A helical minibinder against an archaeal phospholipase C/D domain protein

One phenylalanine stood out in this site, its ring set among methionines, isoleucines and leucines on a broad, oily face of helices. It belonged to our target, an archaeal phospholipase C/D domain-containing protein, and facing it was a three-helix minibinder of 71 residues.

Target sequence: MKEITHKGLARLVGLYGSHAIDSNDLQILESSSVEPDEKNREDLGKGMFEAIMTSIGWFADHTAKAKELSIQYINKASEAYNSGDHSWSRWLGWSFHFITDWATPYHSLKSMYRYISDSKSDKSNKGAANDDGFFLNFLKGVSGLLKFKVDHDKFEVICEERWQQDEPIIKDNFIKFKHNRMSFVDLEIFNEMMDELQVKCENLLLDWIINCTDQEFAQYMTDIAILMDAACCIVLG

Starting binder: MESEDELEYLESMSDEELKKLGRLVDKYVPKVYKFYKKDDPISDEELFIIFYITVIVVLDKERKKEEKKKK

A model of the two together, with the target as the first chain:
């Protein structure tokens, strides 16, 4: 997701969720929801191995570890809130960031595998070595990954545009579908809701976001906002 | 944006350049794997992340190295 979408979701939940968040904490919540993407990208002077290791850590945080990190920052926000530490809204914003990442289909390793698997057709014979199976699979893997990366960028641009167009519809839909049962949500229930969210979202790829109706897009945004609201209820009680 | 540039770069590579890329990826993937998974089995997800990120970083550094040679 891009900046407008991250901040927009955080603002929606903070204003219209189960817990009204005052203007000062809301501003921190919004700005912190994009801070994990602003994390250090400076790898100048790093050797090849160190650059790879740094990049793997960052990528894994935003994909495979996104659910785990969302829970870790809910816990950190809850500890800060219960001790009167003013940083609770910042850590809640970090949890929101990783909930959104988890709901992005292009952050799903299942979706990445599908792009590579769809290249299984073994039509190319560009390899010159005796054991060319590796080179053919390597080329298909790299091409599939770059295609996936291109489609991911296009998805995020369209999502940003549709958010801005549909914001009133999204607001009305979120208010309609938010659950009054959030007082019963704990981390076990949250974990289950996150798994269900990923299943709902894993097939909502580029073609879907181009062609979906405004109400379908609003429901996708609402499904994410409901998880963010659950996180708020865990932290703020 | 940058993904389209990397795809175009890969598609413009000669067979010799692709072989060099493959050898570099082969050099670093086992090193990264050994560092992360000394005694544990690696999941398909972890191997995919290692492979994907190794390719992207190798491509970026080789592209930048070639740009410096033109100066």
């Amino acid at each position: 997701m891009k900046e407008i979408t991250h901040k927009g979701l955080a603002r929606l939940v903070g204003l219209y969720g189960s817990h009204a968040i005052d203007s000062n904490d809301l501003q921190i919540l919004e700005s912190s929801s994009v801070e994990p993407d602003e994390k250090n990208r400076e790898d100048l002077g790093k050797g090849m191995f160190e650059a790879i290791m740094t990049s793997i850590g960052w990528f894994a945080d935003h994909t495979a570890k996104a659910k785990e990190l969302s829970i870790q920052y809910i816990n950190k926000a809850s500890e800060a809130y219960n001790s009167g530490d003013h940083s609770w809204s910042r850590w809640l914003g970090w949890s929101f960031h990783f909930i959104t990442d988890w709901a992005t289909p292009y952050h799903s390793l299942k979706s990445m595998y599908r792009y590579i698997s769809d290249s299984k057709s073994d039509k190319s014979n560009k390899g010159a070595a005796n054991d060319d199976g590796f080179f053919l699979n390597f080329l298909k893997g790299v091409s599939g990954l770059l295609k996936f990366k291109v489609d991911h960028d296009k998805f995020e641009v369209i999502c940003e545009e549709r958010w801005q167009q549909d914001e009133p519809i999204i607001k009305d839909n979120f208010i309609k579908f938010k659950h009054n049962r959030m007082s019963f949500v704990d981390l076990e229930i949250f974990n289950e809701m996150m798994d269900e969210l990923q299943v709902k979202c894993e097939n909502l790829l580029l073609d879907w976001i181009i062609n979906c109706t405004d109400q379908e897009f609003a429901q996708y945004m609402t499904d994410i906002a409901i998880l963010m609201d659950a996180a708020c209820c865990i932290v703020l009680g | 944006m940058e993904s389209e540039d990397e795809l175009e770069y890969l598609e413009s590579m000669s067979d010799e350049e692709l072989k060099k890329l493959g050898r570099l990826v082969d050099k670093y993937v086992p090193k990264v794997y050994k560092f992360y998974k000394k005694d544990d089995p690696i999941s398909d997800e972890e191997l995919f992340i290692i492979f994907y990120i190794t390719v992207i970083v190798v491509l970026d550094k080789e592209r930048k190295k070639e740009e410096k040679k033109k100066k």

Every structure and every change in binding here was computed, and none was checked by measurement.

That ring was the target's Phe59. The binder's third helix lay across it, the second reached the target's Met48, Phe49 and Phe138, and the first ran along Leu146 toward the charged Lys149 and Asp153. Each trial edited the best binder so far, the incumbent.

Predicted affinity after trial 1, S3F+I49E: greatly reduced. The binder's Ser3 had hydrogen-bonded to the target's Lys149 and Asp153, while its Ile49 had rested on Phe59 and Leu109. No reliable complex emerged. Losing the hydroxyl or pushing a charge into an oily patch could each have been costly.

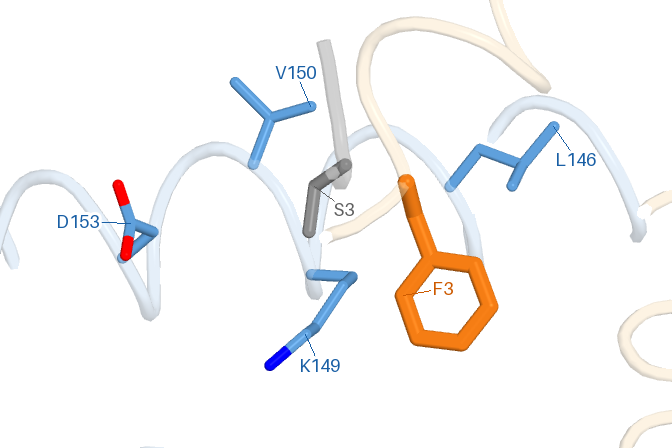
S3F is shown near Lys149, Val150 and Asp153, with the old side chain gray, the new one orange and target residues blue. In every panel, a dashed line is a polar contact in that particular model; some don't hold up in repeat predictions, and the text doesn't count them.

Trial 2, D15E+L18I+F51M, was no gain, no loss in the prediction, so the incumbent stayed. Binder position 15 had no lasting contact either way. Ile18 kept the target's Leu139 and added Phe135, and Met51 met Phe138 as the ring had. Elsewhere, backbone hydrogen bonds to the target's Tyr113 disappeared, as did the touch of binder Tyr52 on Phe59. Gains and losses may have cancelled.

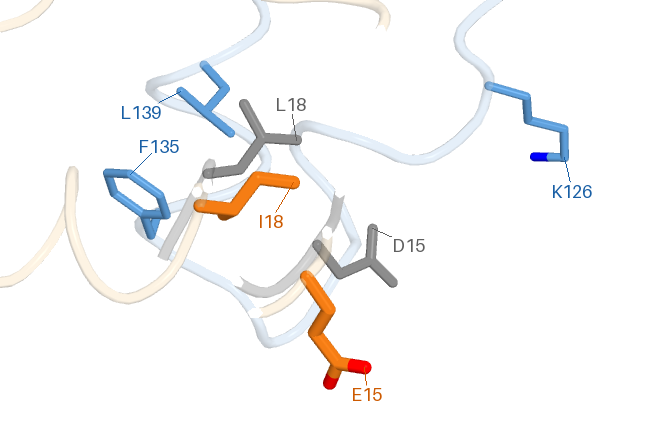
L18I and D15E are shown with the target's Lys126, Phe135 and Leu139.

So here was the deal with trial 3, V57S: it was predicted to bind worse. Val57, on the binder's third helix, had nestled against the target's Ala51 and Ile52, and with serine no dependable pose was found. This edit came alone, so the loss belonged to it. A small polar group was probably a poor match for those nonpolar neighbours.

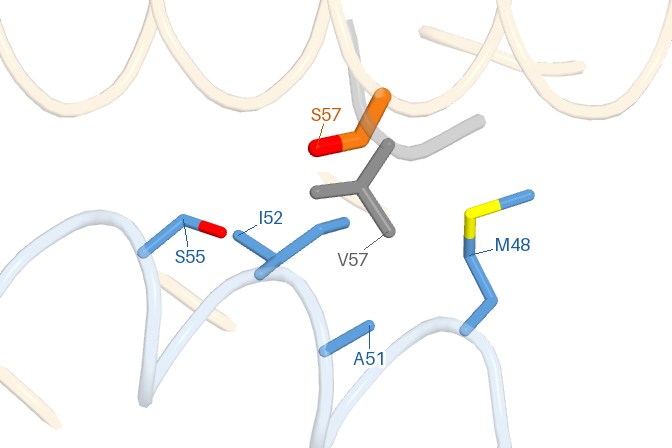
V57S is shown with the target's Met48, Ala51, Ile52 and Ser55.

According to the prediction, trial 4, E4Q+Y28L+I53L, bound worse than the incumbent. The binder's Glu4 had touched the target's Val150, its Tyr28 had covered Met48 and Ile52, and its Ile53 had sat against Ser55, Ile56 and Phe59. The variant's placement was uncertain, leaving the lost charge, lost ring and altered branching all possible causes.

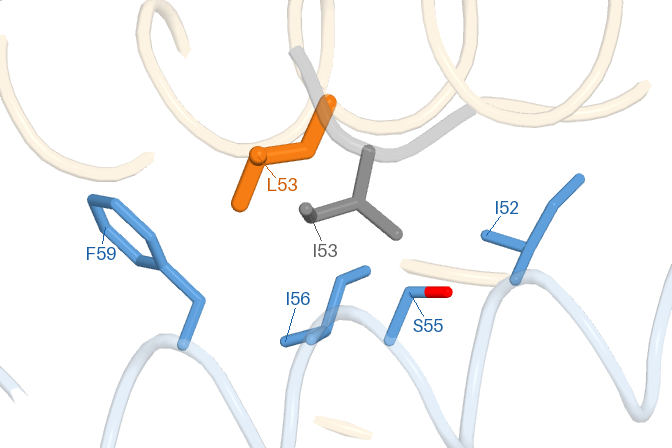
I53L is shown with the target's Ile52, Ser55, Ile56 and Phe59.

Modelled affinity after trial 5, Y28L+Y52W: sharply reduced. The binder again gave up its ring at 28, while Tyr52, which had lain against the target's Phe59 and Leu145, grew into tryptophan. There was no trustworthy pose to inspect, but a gap at one position or crowding at the other seemed plausible.

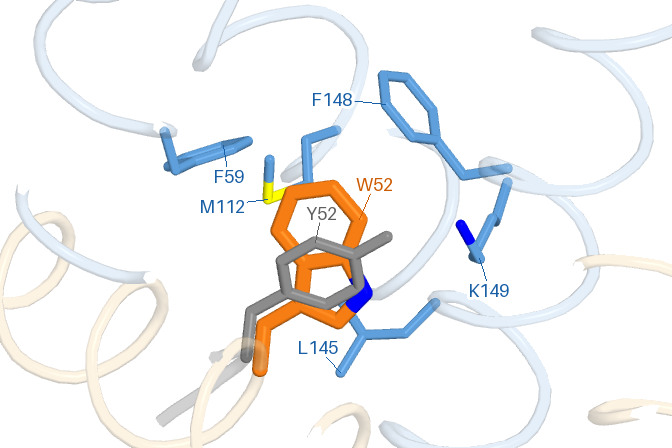
Y52W is shown with the target's Phe59, Met112 and Leu145.

Trial 6, S3E+Y28V, was a drop, predicted to bind far worse, with no settled pose. Glutamate replaced the binder's hydrogen-bonding serine beside the target's Asp153, where like charges might repel, and valine offered less surface for Met48 and Ile52. Each replacement of binder Tyr28 had now accompanied a loss, though always alongside other edits.

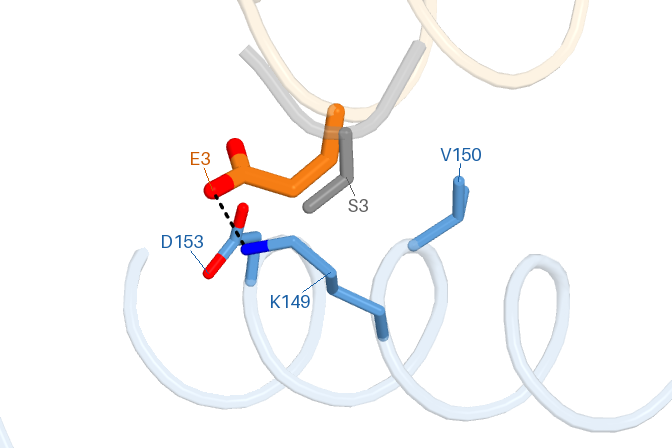
S3E is shown with the target's Lys149, Val150 and Asp153.

Here was the deal with trial 7, V25I+D26M+I53V: it was expected to bind better, and all three edits entered the incumbent. The binder's Ile25 still met the target's Phe138, its smaller Val53 kept Ser55, Ile56 and Phe59, and position 26 had no persistent partner before or after. Binder Glu45 lost its backbone hydrogen bond to Tyr113. A subtly better fit was possible, but the contacts did not explain the gain.

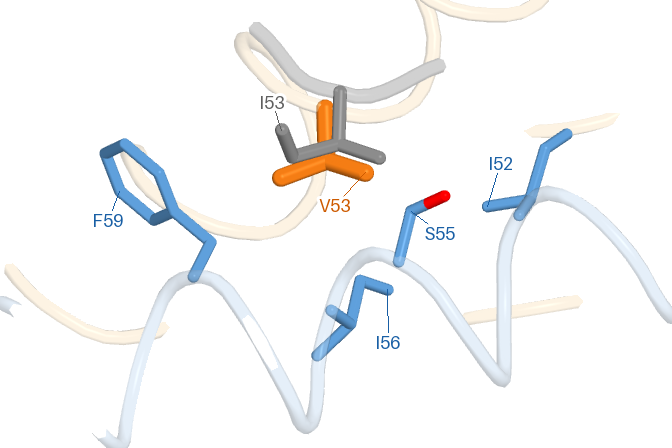
I53V is shown with the target's Ile52, Ser55, Ile56 and Phe59.

By the prediction, trial 8, E6G+F51Y+K61W, bound worse than the incumbent. The binder's Trp61 spread over the target's Gly47, Met48 and Ala51, but gave up the lysine's hydrogen bond to the backbone of Lys46. Tyr51 held Leu145 and let go of Phe138. Position 6 only grazed Leu146 either way, though glycine may have loosened the first helix. The new packing apparently did not repay the losses.

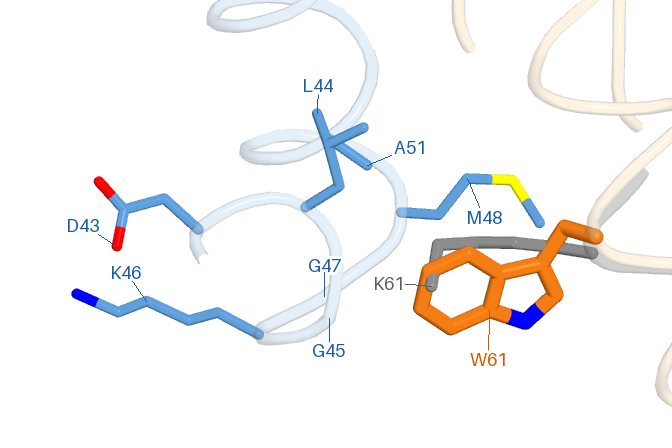
K61W is shown with the target's Lys46, Gly47, Met48 and Ala51.

Computed affinity after trial 9, L10F: improved, and the edit was carried forward. On the binder's first helix, Leu10 had touched the target's Val142, Ser143 and Leu146. Phenylalanine kept these and reached Leu139 too. Nearby, binder Leu7 gained Val150, while Ser3 lost its bond to Lys149. The broader ring probably filled this largely hydrophobic stretch more completely.

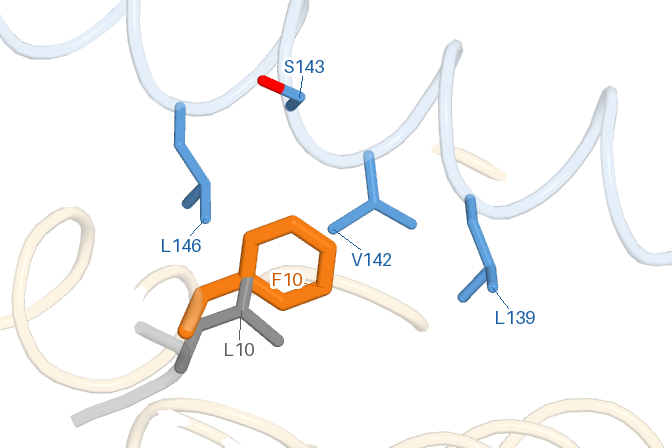
L10F is shown with the target's Leu139, Val142, Ser143 and Leu146.

Trial 10, E11N+F51Y+Y52F, came out as no real gain or loss in predicted binding, and was not kept. Binder position 11 lost a backbone hydrogen bond to the target's Lys123, and Tyr51 again left Phe138. Phe52 stayed on Phe59 and Leu145, trading Met112 for Phe148. In this combination, the hydroxyl at 52 seemed dispensable.

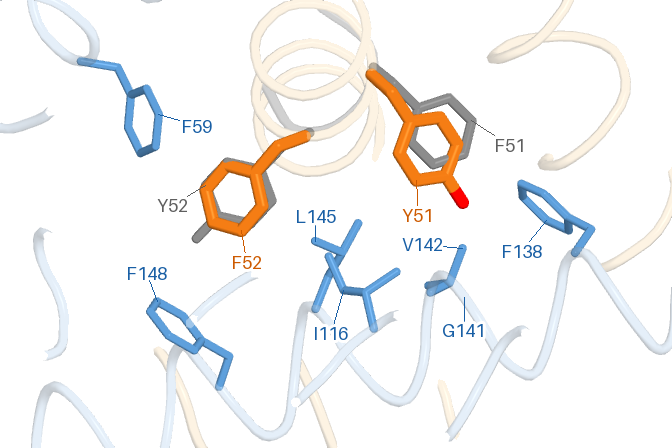
Y52F and F51Y are shown with the target's Phe59, Phe138, Leu145 and Phe148.

The deal with trial 11, Y52F+T54Y, was that it was predicted to bind far worse. The binder's compact Thr54 had sat against the target's Ile52, and the variant found no convincing pose. Since Y52F had just been tolerated, suspicion fell on the bulky tyrosine at 54, although it was never tested alone.

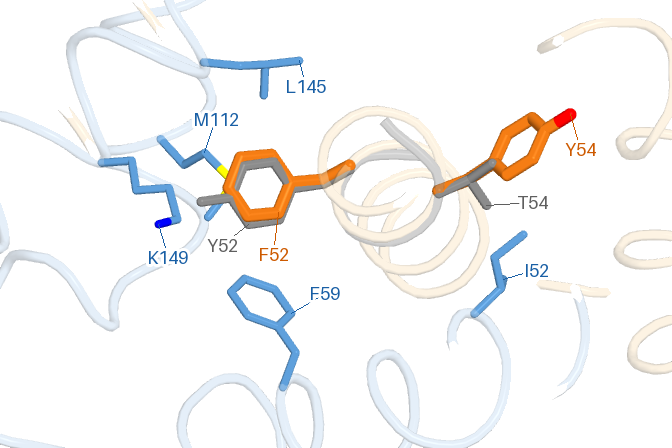
Y52F and T54Y are shown with the target's Ile52, Phe59, Met112 and Leu145.

According to the model, trial 12, I49Y+Y52F+L59R, bound far worse than the incumbent. The binder's Tyr49 kept the target's Phe59 and Leu109, added Ala60, and hydrogen-bonded to the backbone of Ile56 and Ala60. But Phe52 slipped off Phe59 and Met112, and Arg59 scarcely reached Leu146, where the binder's leucine had packed. New hydrogen bonds, it seemed, could not make up for disturbed hydrophobic packing.

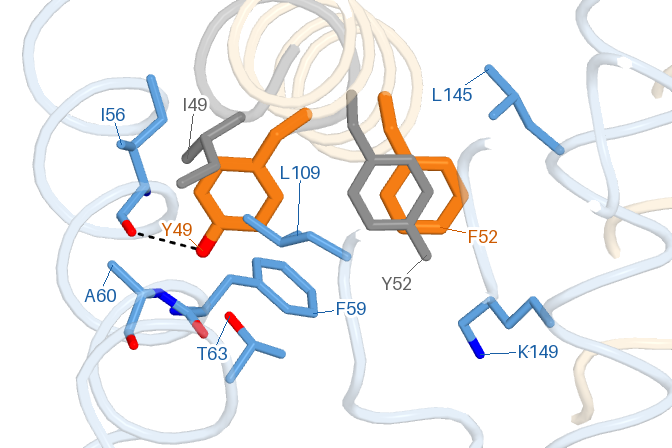
I49Y and Y52F are shown with the target's Ile56, Phe59, Ala60 and Leu145.

Predicted affinity after trial 13, E11R: essentially unchanged, so the incumbent stood. The binder's backbone hydrogen bond to the target's Lys123 vanished, and arginine found no regular partner. Elsewhere, binder Tyr36 gained a bond to the backbone of Met53. Tolerating a charge reversal suggested that position 11 contributed little.

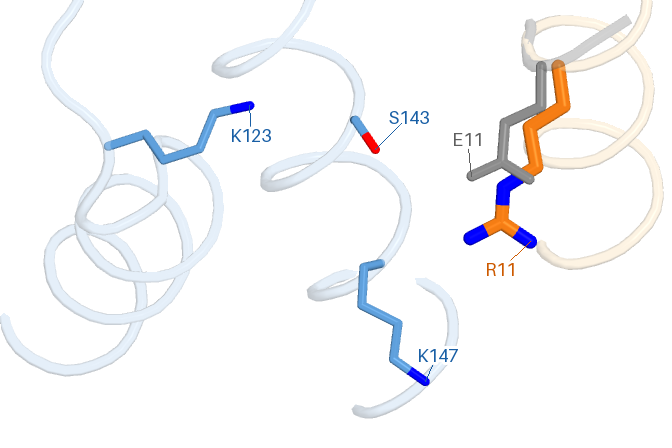
E11R is shown with the target's Lys123, Ser143 and Lys147.

Trial 14, V32A+Y36M, was a keeper, predicted to bind better. On the binder's second helix, Val32 had pressed against the target's Phe49, Ile52 and Met53, whereas alanine only brushed them. Flexible Met36 kept the tyrosine's contacts with Met53 and Ile56, and binder Ile49 gained Ala60. Trimming bulk may have let the helices settle together, though the credit could not be divided.

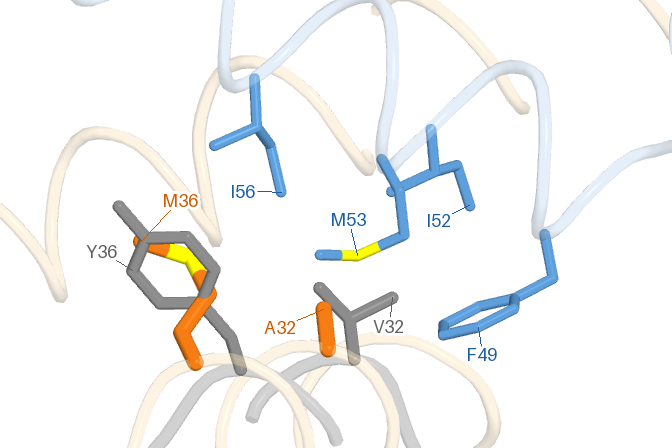
V32A and Y36M are shown with the target's Phe49, Ile52, Met53 and Ile56.

And here was the deal with trial 15, M1W+M13Y+A32V: it was predicted to bind far worse. The binder's Met1 had lain against the target's Asp153 and Lys154, but tryptophan merely skimmed Asp153. Tyr13 gained a backbone hydrogen bond to Lys126, and Val32 again packed on Phe49 and Met53. Elsewhere, binder Phe48 lost Leu145, and binder Asp60 came near the like-charged target Asp43. Valine had served in earlier incumbents, so its return could not simply take the blame.

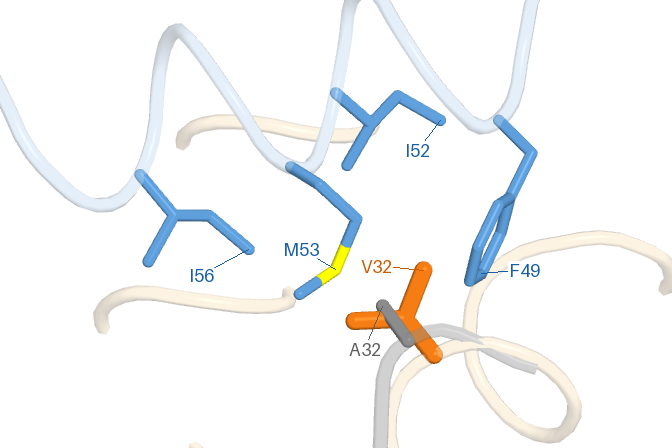
A32V is shown with the target's Phe49, Ile52, Met53 and Ile56.

The best design overall was therefore that of trial 14, carrying L10F+V25I+D26M+V32A+Y36M+I53V. It was predicted to bind far better than the start, with a confidently modelled interface in which its Met26 now touched the target's Phe134.

Final binder: MESEDELEYFESMSDEELKKLGRLIMKYVPKAYKFMKKDDPISDEELFIIFYVTVIVVLDKERKKEEKKKK

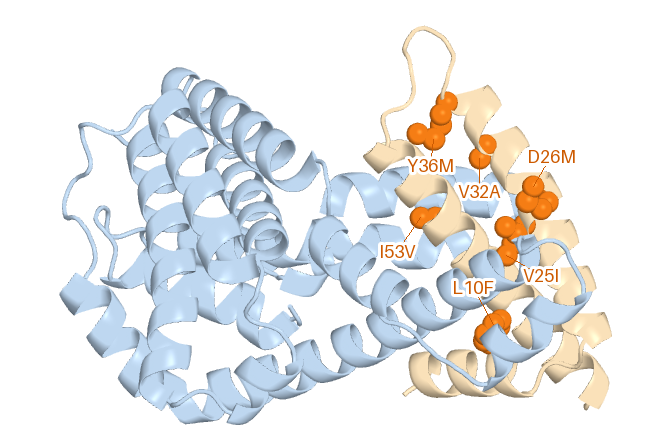
The whole final complex is shown with the target pale blue, the binder pale orange and side chains that differ from the start as orange spheres.

So what did this target want? The predictions favored closely fitted hydrophobic side chains. On the binder's third helix, that meant Ile49, an aromatic ring at 52 and Val53 around the target's Phe59, with Phe48 over Leu109 and Met112, a small residue at 54, nonpolar Val57 against Ala51 and Ile52, and Leu59 on Leu146. On the first helix, they favored phenylalanine at 10. On the second, they favored keeping Tyr28 over Met48 and Ile52, with Ala32 and Met36 as a pair beside Met53. At the edges, the best model retained binder Ser3, Glu4, Glu6 and Lys61 as polar partners for the target's Asp153, Lys154, Lys149 and Lys46 backbone, respectively.

The predictions argued against serine at binder position 57 and, less directly because those edits came in groups, against charges at 49 or 59 and extra bulk at 49, 52 or 54. They favored a larger ring where there seemed to be room for it, and compact side chains where the fit was already close.